The target is a rhodanese domain-containing protein from Deinococcus sp. Leaf326.

Target sequence: MPGLTLVDLRADDDRGAAPLIAPGARQVLTLTLDEIEDGTHGLTPAAGSMVVVCERGARSQLAARYLRADGLDAQAWPGGWDSFAAALKDS

Starting nanobody, numbered sequentially along the chain: QVQLVESGGGLVQPRGSLRLSCAASGFTSRILLMSWYRQAPGKEREMVSTILSEGDGTNYSDSVKGRFTISRDNAKNTVYLHMNSLKPEDTAVYYCNANSLKVSPWGQGTQVTVSS

Every structure and binding outcome here is computed, and none has been measured.

## Candidate 1

The binder receives alanine in place of Gly55, tyrosine in place of Gly57 and tryptophan in place of Asn99. The CDR2 glycines graze target Pro78 and Gln75, respectively, while Asn99 in CDR3 packs against target Leu4.

As far as predicted binding goes, the combination is highly detrimental, and the starting design remains the current lead. No reliable pose emerges. Every replacement adds bulk, so crowding is a plausible cause.

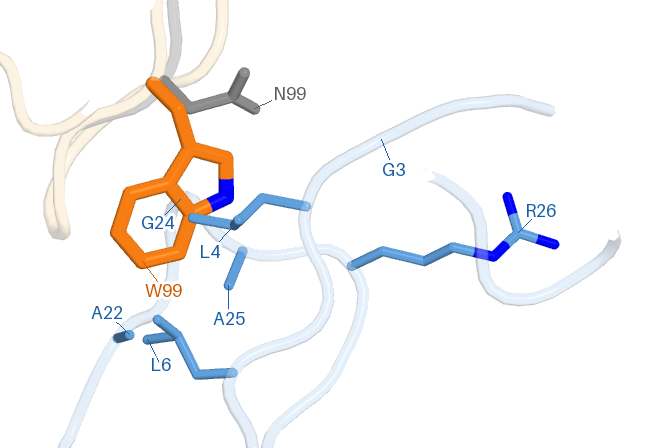
Tryptophan in place of Asn99, laid onto the lead's pose near target Leu4 and Gly24, with the old side chain gray, the new one orange and target residues blue. The close-ups each come from a single predicted structure, whose polar contacts are dashed; some don't hold up in repeat predictions, and the text doesn't count them.

## Candidate 2

Isoleucine goes in place of Ser53, phenylalanine in place of Glu54 and threonine in place of Ser104. Ser53 brushes target Trp77, Glu54 rests on target Trp77 and Pro78, and Ser104 hydrogen-bonds to the backbone of target Gly24.

If these replacements are applied, binding is predicted to go down sharply. The complex cannot be modelled with confidence. Greasier side chains might seem suited to tryptophan and proline, but these may not fit the CDR2 turn.

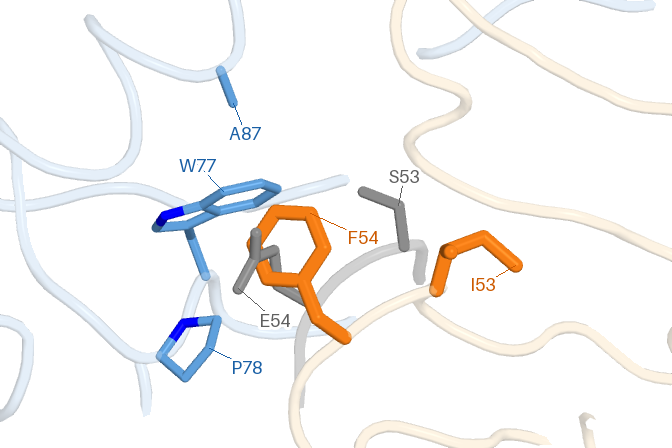
Phenylalanine in place of Glu54 and isoleucine in place of Ser53, with target Trp77 and Pro78.

## Candidate 3

This candidate has glycine in place of Leu33 and phenylalanine in place of Leu101. Leu33, in CDR1, lightly touches target Leu4, Ser49, Val51 and Gln75. Leu101, in CDR3, packs against target Ala22 and Leu88 and shares a backbone hydrogen bond with target Gly24.

Looking at the pair, the computed binding verdict is strongly unfavorable. Phe101 keeps leucine's contacts and adds target Phe84, but Gly33 only grazes target Leu4, and binder Thr50 loses its hydrogen bond to target Gln75. Removing the side chain at 33 may leave a hollow.

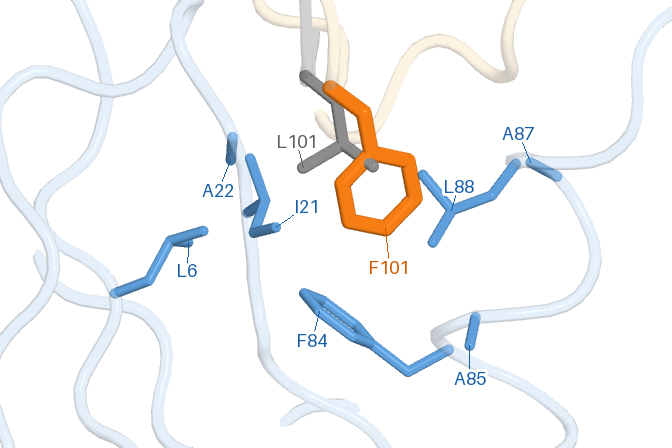
Phenylalanine in place of Leu101, with target Ala22, Phe84 and Leu88.

## Candidate 4

Here the binder takes histidine in place of Leu33, serine in place of Leu52 and valine in place of Asn59. Leu33 skims the target around Val51, Leu52 packs on target Val51, Gln75 and Trp77, and Asn59 hydrogen-bonds to target Asp73.

Predicted affinity is flagged as far down, and no dependable pose is found. Valine cannot make asparagine's side-chain hydrogen bond and both leucines become polar, so several causes are possible.

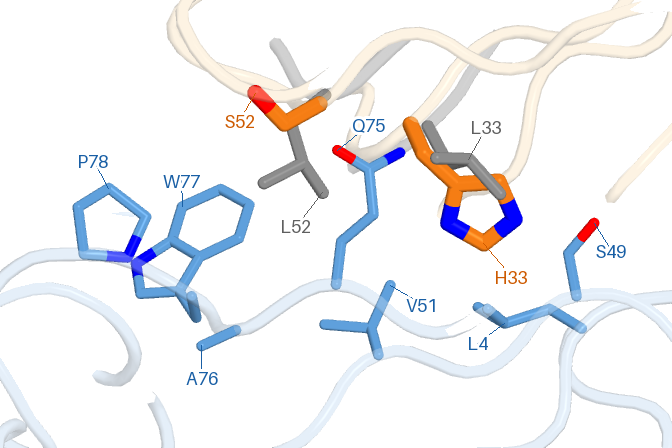
Histidine in place of Leu33 and serine in place of Leu52, laid onto the lead's pose near target Val51, Gln75 and Trp77.

## Candidate 5

CDR3 receives isoleucine in place of Leu101, asparagine in place of Lys102 and leucine in place of Ser104. Leu101 lies against target Ala22 and Leu88, Lys102 grazes target Pro23 and Gly24, and Ser104 bonds to that glycine's backbone.

For this set, the model expects binding to fall. Ile101 and Asn102 reproduce the old contacts, while Leu104 trades the hydrogen bond for packing on target Gly3. An exposed stretch of backbone may suit a polar neighbor better than leucine.

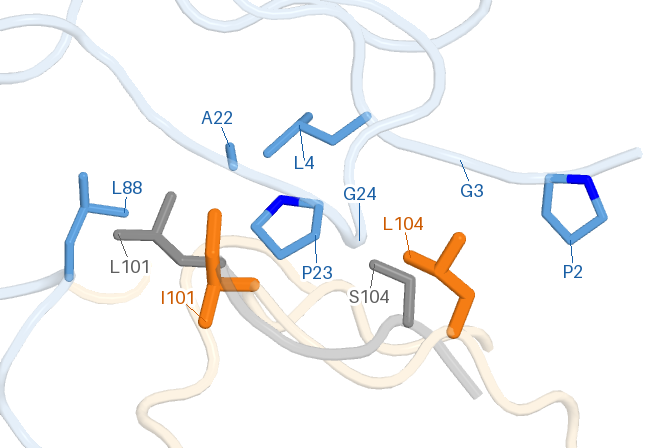
Isoleucine in place of Leu101 and leucine in place of Ser104, with target Gly3, Ala22, Gly24 and Leu88.

## Candidate 6

The replacements are phenylalanine in place of Leu33, valine in place of Thr58 and arginine in place of Lys102. Leu33 and Lys102 touch the target only lightly, while Thr58's backbone hydrogen-bonds to target Gln75.

We would expect this variant to bind much more weakly than the current lead. The pose shifts, with Phe33 packing on target Leu4, Val51 and Gln75 and Arg102 making a backbone bond to target Gly3. Val58 has no lasting contact. The ring may pry CDR2 out of position, so added contacts need not mean a better fit.

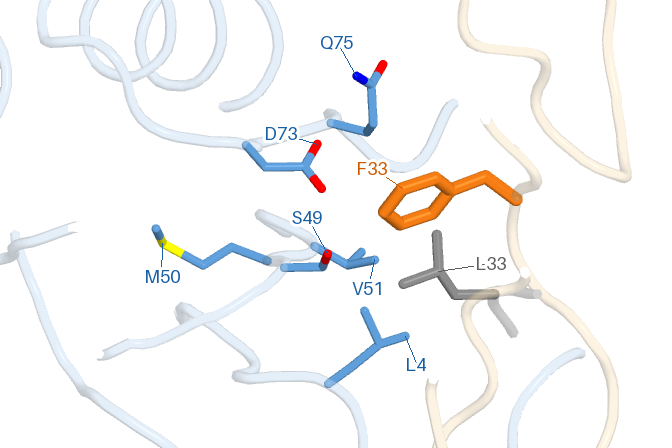
Phenylalanine in place of Leu33, with target Leu4, Val51 and Gln75.

## Candidate 7

This binder carries glycine in place of Leu32, isoleucine in place of Ser35 and serine in place of Val103. Leu32, in CDR1, packs against target Trp77 and Phe84. Ser35 brushes target Ser49, and Val103 brushes target Gly24.

For target binding, these replacements are predicted to be very harmful. The binder finds no convincing placement. Stripping a hydrophobic side chain from an aromatic patch is a likely contributor.

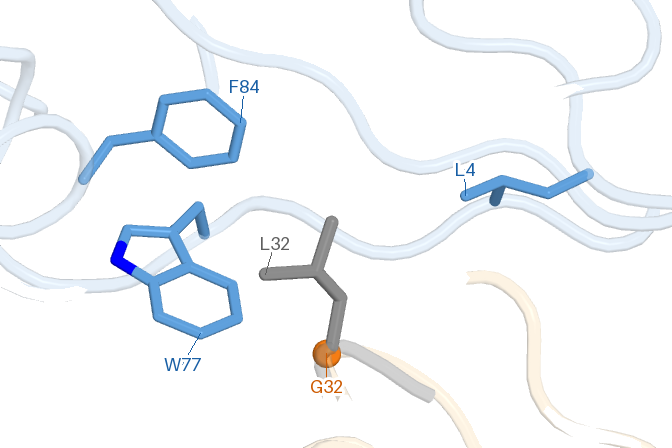
Glycine in place of Leu32, laid onto the lead's pose near target Trp77 and Phe84.

## Candidate 8

Arginine goes in place of Leu33, which lies loosely by target Leu4, Ser49, Val51 and Gln75. Tyrosine goes in place of Thr58, a backbone partner of target Gln75.

If both are applied, predicted binding drops steeply. In a shifted pose, Arg33 hydrogen-bonds to target Ser49 and Gln75 and forms a salt bridge with target Asp73, while Tyr58 only skims Gln75. The new bonds may not repay the cost of taking a charge out of water.

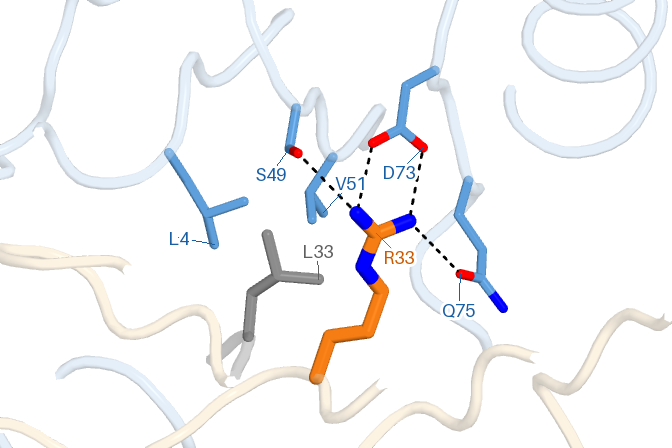
Arginine in place of Leu33, with target Ser49, Asp73 and Gln75.

## Candidate 9

The binder takes asparagine in place of Leu32, leucine in place of Glu54 and arginine in place of Leu101. The old residues pack, respectively, on target Trp77 and Phe84, Trp77 and Pro78, and Ala22 and Leu88.

The modelled verdict on this trio is heavily unfavorable, with no trustworthy pose. Polar and charged groups at 32 and 101 probably match these nonpolar surfaces poorly.

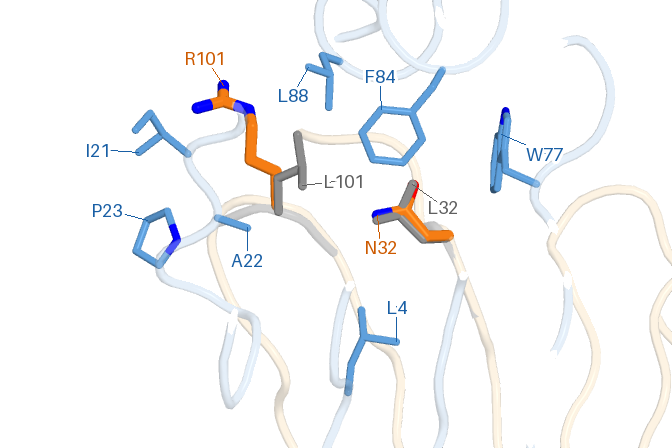
Arginine in place of Leu101 and asparagine in place of Leu32, laid onto the lead's pose near target Trp77, Phe84 and Leu88.

## Candidate 10

This candidate puts arginine in place of Ser53 and threonine in place of Ser100. Ser53 just reaches target Trp77, and Ser100 just reaches target Gly24 and Ala25.

The affinity prediction points sharply down. Neither new residue holds a contact, and binder Ser104 loses its bond to target Gly24. The contacts hardly explain so large a drop, though the serines may help shape their loops.

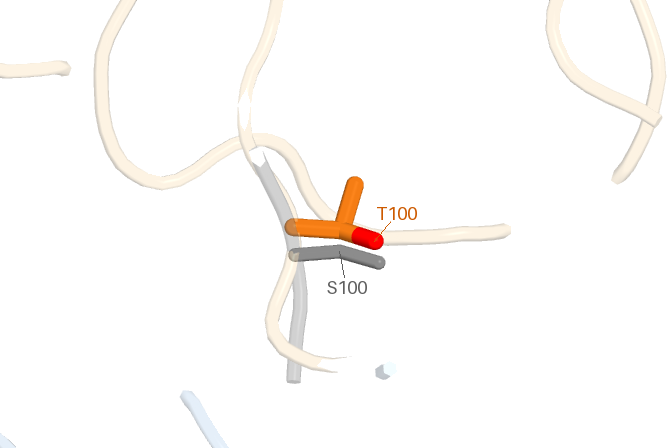
Threonine in place of Ser100, with no target residue near enough to draw.

## Candidate 11

Isoleucine goes in place of Leu32, aspartate in place of Leu52 and serine in place of Gly57. Leu32 packs on target Trp77 and Phe84, Leu52 packs on target Val51, Gln75 and Trp77, and Gly57 grazes target Gln75.

For these replacements, the model expects binding to hold about level, and the lead is unchanged. The pose is different, with Asp52 against target Trp77 and Pro78, Ser57 against Pro78, and Ile32 making only light contacts. The new packing may offset what is lost, suggesting that position 52 need not be hydrophobic.

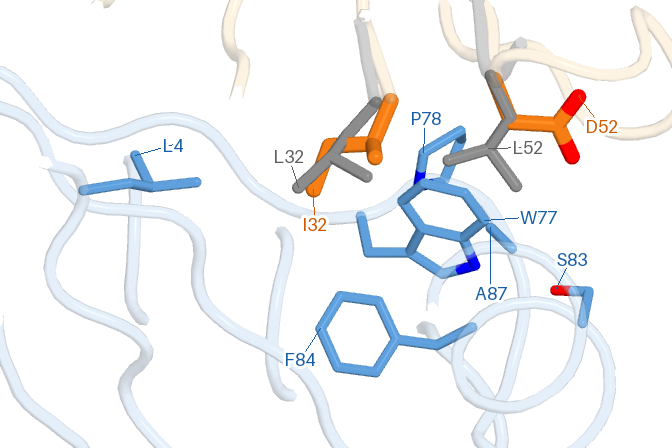
Aspartate in place of Leu52 and isoleucine in place of Leu32, with the old binder laid onto the new pose near target Trp77, Pro78 and Phe84.

## Candidate 12

The binder receives glycine in place of Arg30, alanine in place of Leu33 and tyrosine in place of Gly55. Arg30, in CDR1, packs on target Ala87 and forms a salt bridge with target Asp90. Leu33 and Gly55 make only glancing contacts.

We would expect binding far weaker than the current lead's. No credible pose results. Losing the salt bridge is one possible cause, alongside a gap at 33 or crowding at 55.

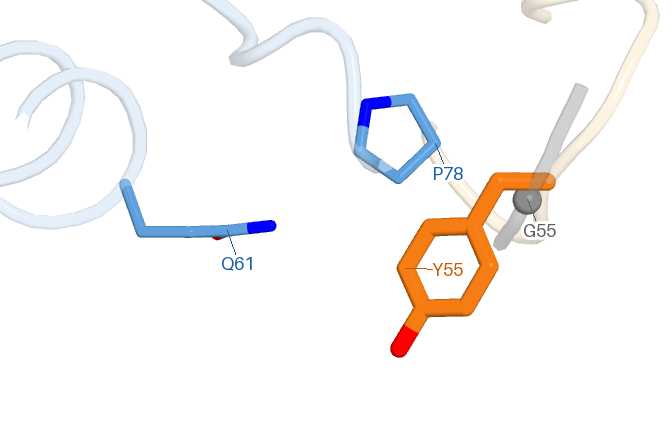
Tyrosine in place of Gly55, with target Gln61 and Pro78.

## Candidate 13

Here methionine stands in place of Leu33 and aspartate in place of Ser53. Leu33 skims target Leu4, Ser49, Val51 and Gln75, and Ser53 skims target Trp77.

As far as predicted binding goes, the pair is detrimental. The pose shifts, Met33 packs on target Leu4 and Gln75, and Asp53 makes no steady contact. Methionine preserves hydrophobicity, so shape may matter at 33, though the aspartate could equally be responsible.

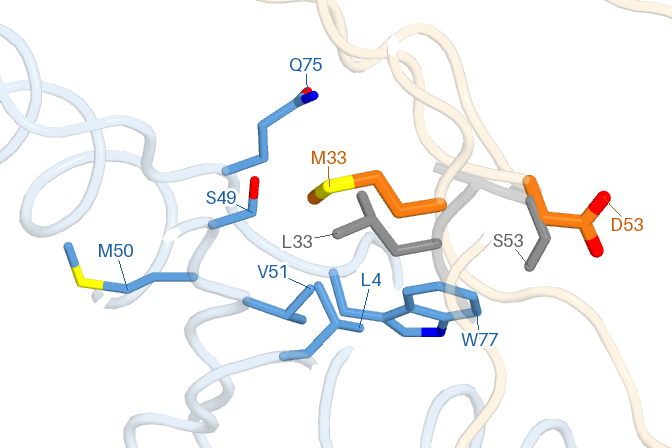
Methionine in place of Leu33 and aspartate in place of Ser53, with target Leu4, Gln75 and Trp77.

## Candidate 14

Valine goes in place of Leu32, which rests on target Trp77 and Phe84. Asparagine goes in place of Leu101, which rests on target Ala22 and Leu88.

With both applied, binding is expected to go down a long way. The model settles on no pose. One side chain shortens and the other turns polar, probably weakening the hydrophobic contact.

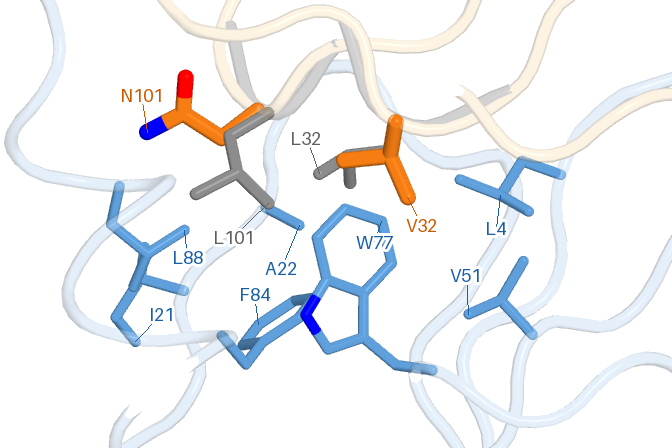
Asparagine in place of Leu101 and valine in place of Leu32, laid onto the lead's pose near target Ala22, Trp77, Phe84 and Leu88.

## Candidate 15

This binder has serine in place of Asn59 and asparagine in place of Ser104. Asn59 packs against and hydrogen-bonds to target Asp73, and Ser104 bonds to the backbone of target Gly24.

Looking at the pair, the computed verdict is favorable, and it becomes the current lead. Ser59 keeps the bond to target Asp73 and packs on Gln75, while Asn104 only brushes target Pro2 and Gly3. Binder Ser29 now packs on target Ser91, and binder Arg30 gains a backbone bond to target Asp90. The smaller residue at 59 may let the binder settle better, but the replacements' effects cannot be separated.

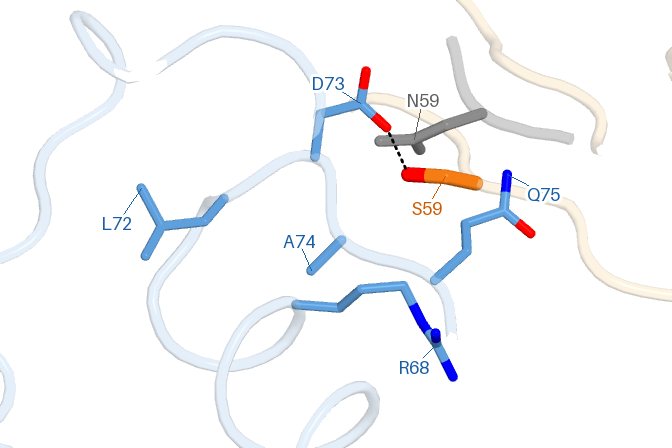
Serine in place of Asn59, with target Asp73 and Gln75.

## Candidate 16

Keeping Ser59 and Asn104, the binder takes glycine in place of Ser29, aspartate in place of Leu52 and phenylalanine in place of Lys102. In the current lead, Ser29 and Lys102 pack on target Ser91, and Leu52 packs on target Gln75 and Trp77.

Predicted affinity is flagged as up, and all three replacements carry forward into a new lead. The pose shifts. Gly29 has no stable contact, Asp52 lies against target Trp77 and Pro78, and Phe102 packs on target Gly24 while its backbone bonds to target Gly3. Binder Leu32 leaves target Trp77 for Ala87, and binder Leu33 now packs on target Val51 and Trp77. The shorter residue at 52 may make room for Leu33, but since Asp52 also appears in a neutral candidate, the gain belongs to the set.

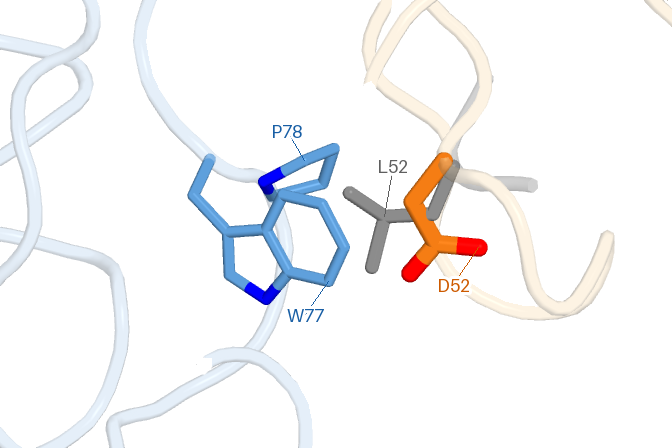
Aspartate in place of Leu52, with the old binder laid onto the new pose near target Trp77 and Pro78.

## Candidate 17

The new lead receives isoleucine in place of Leu33, glutamate in place of Ser59 and tyrosine in place of Ser100. Leu33 packs on target Val51, Trp77 and Pro78, Ser59 now grazes target Gln61, and Ser100 grazes target Leu4.

For this set, the model expects binding to fall steeply, and it yields no reliable pose. Isoleucine's branching may spoil the fit at 33, or either larger side chain may crowd its surroundings.

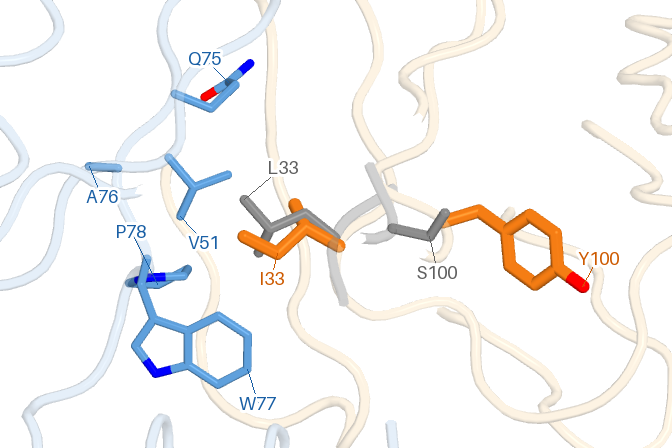
Isoleucine in place of Leu33 and tyrosine in place of Ser100, laid onto the lead's pose near target Val51, Trp77 and Pro78.

## Candidate 18

Histidine goes in place of Ser35, aspartate in place of Thr50 and tyrosine in place of Phe102. Ser35 and Thr50 both hydrogen-bond to target Gln75, while Phe102 packs on target Gly24 and bonds through its backbone to target Gly3.

We would expect this variant to bind much more weakly than the current lead. His35 only packs on target Gln75, Asp50 merely grazes target Ala76 and Pro78, and Tyr102 keeps its packing but loses the backbone bond. The lost hydrogen bonds are the likely reason.

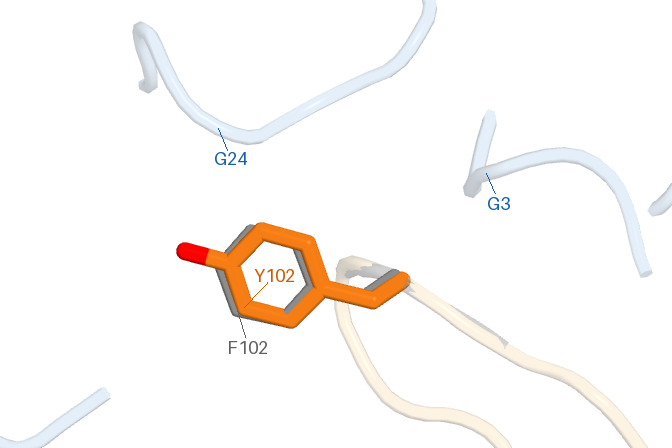
Tyrosine in place of Phe102, with target Gly3 and Gly24.

## What the target asks of a binder

The best design is candidate 16, which carries Gly29, Asp52, Ser59, Phe102 and Asn104. It is predicted to bind far better than the starting nanobody, with a confidently modelled interface.

Final sequence: QVQLVESGGGLVQPRGSLRLSCAASGFTGRILLMSWYRQAPGKEREMVSTIDSEGDGTSYSDSVKGRFTISRDNAKNTVYLHMNSLKPEDTAVYYCNANSLFVNPWGQGTQVTVSS

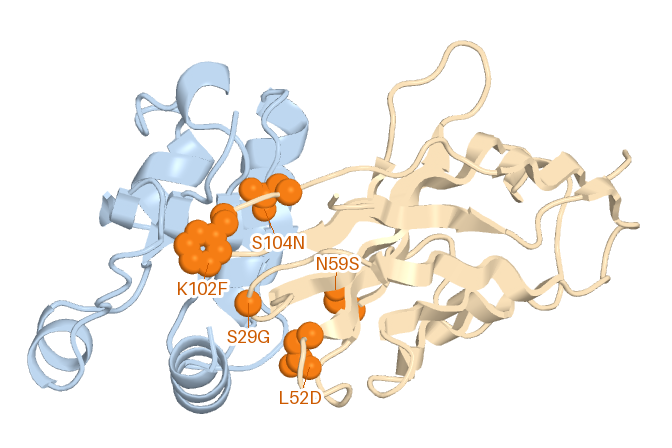
The final complex, with the target pale blue, the binder pale orange and side chains that differ from the start as orange spheres.

The predictions favor leucines at binder positions 32, 33 and 101. Leu32 meets target Ala87, Leu33 covers target Val51, Trp77 and Pro78, and Leu101 packs on target Gly24, Ala25 and Leu88. A short aspartate at 52 suits this pose, lying beside target Trp77 and Pro78.

They also favor polar partners around that core. Binder Ser35, Tyr37 and Thr50 hydrogen-bond to target Gln75, and binder Arg30 pairs with target Asp90. In CDR3, the backbones of Leu101 and Phe102 bond to target Leu4 and Gly3, respectively, with Asn99 packing on target Leu4 and Val51 and Asn104 bonding to the Gly3 backbone.

Since replacements always come in groups, the cautions are inferences. The predictions disfavor replacing Leu33 or Leu101, shrinking Leu32 or making it polar, enlarging Ser53, Gly55 or Ser100, and disturbing the hydrogen bonds to target Gln75 in the final pose.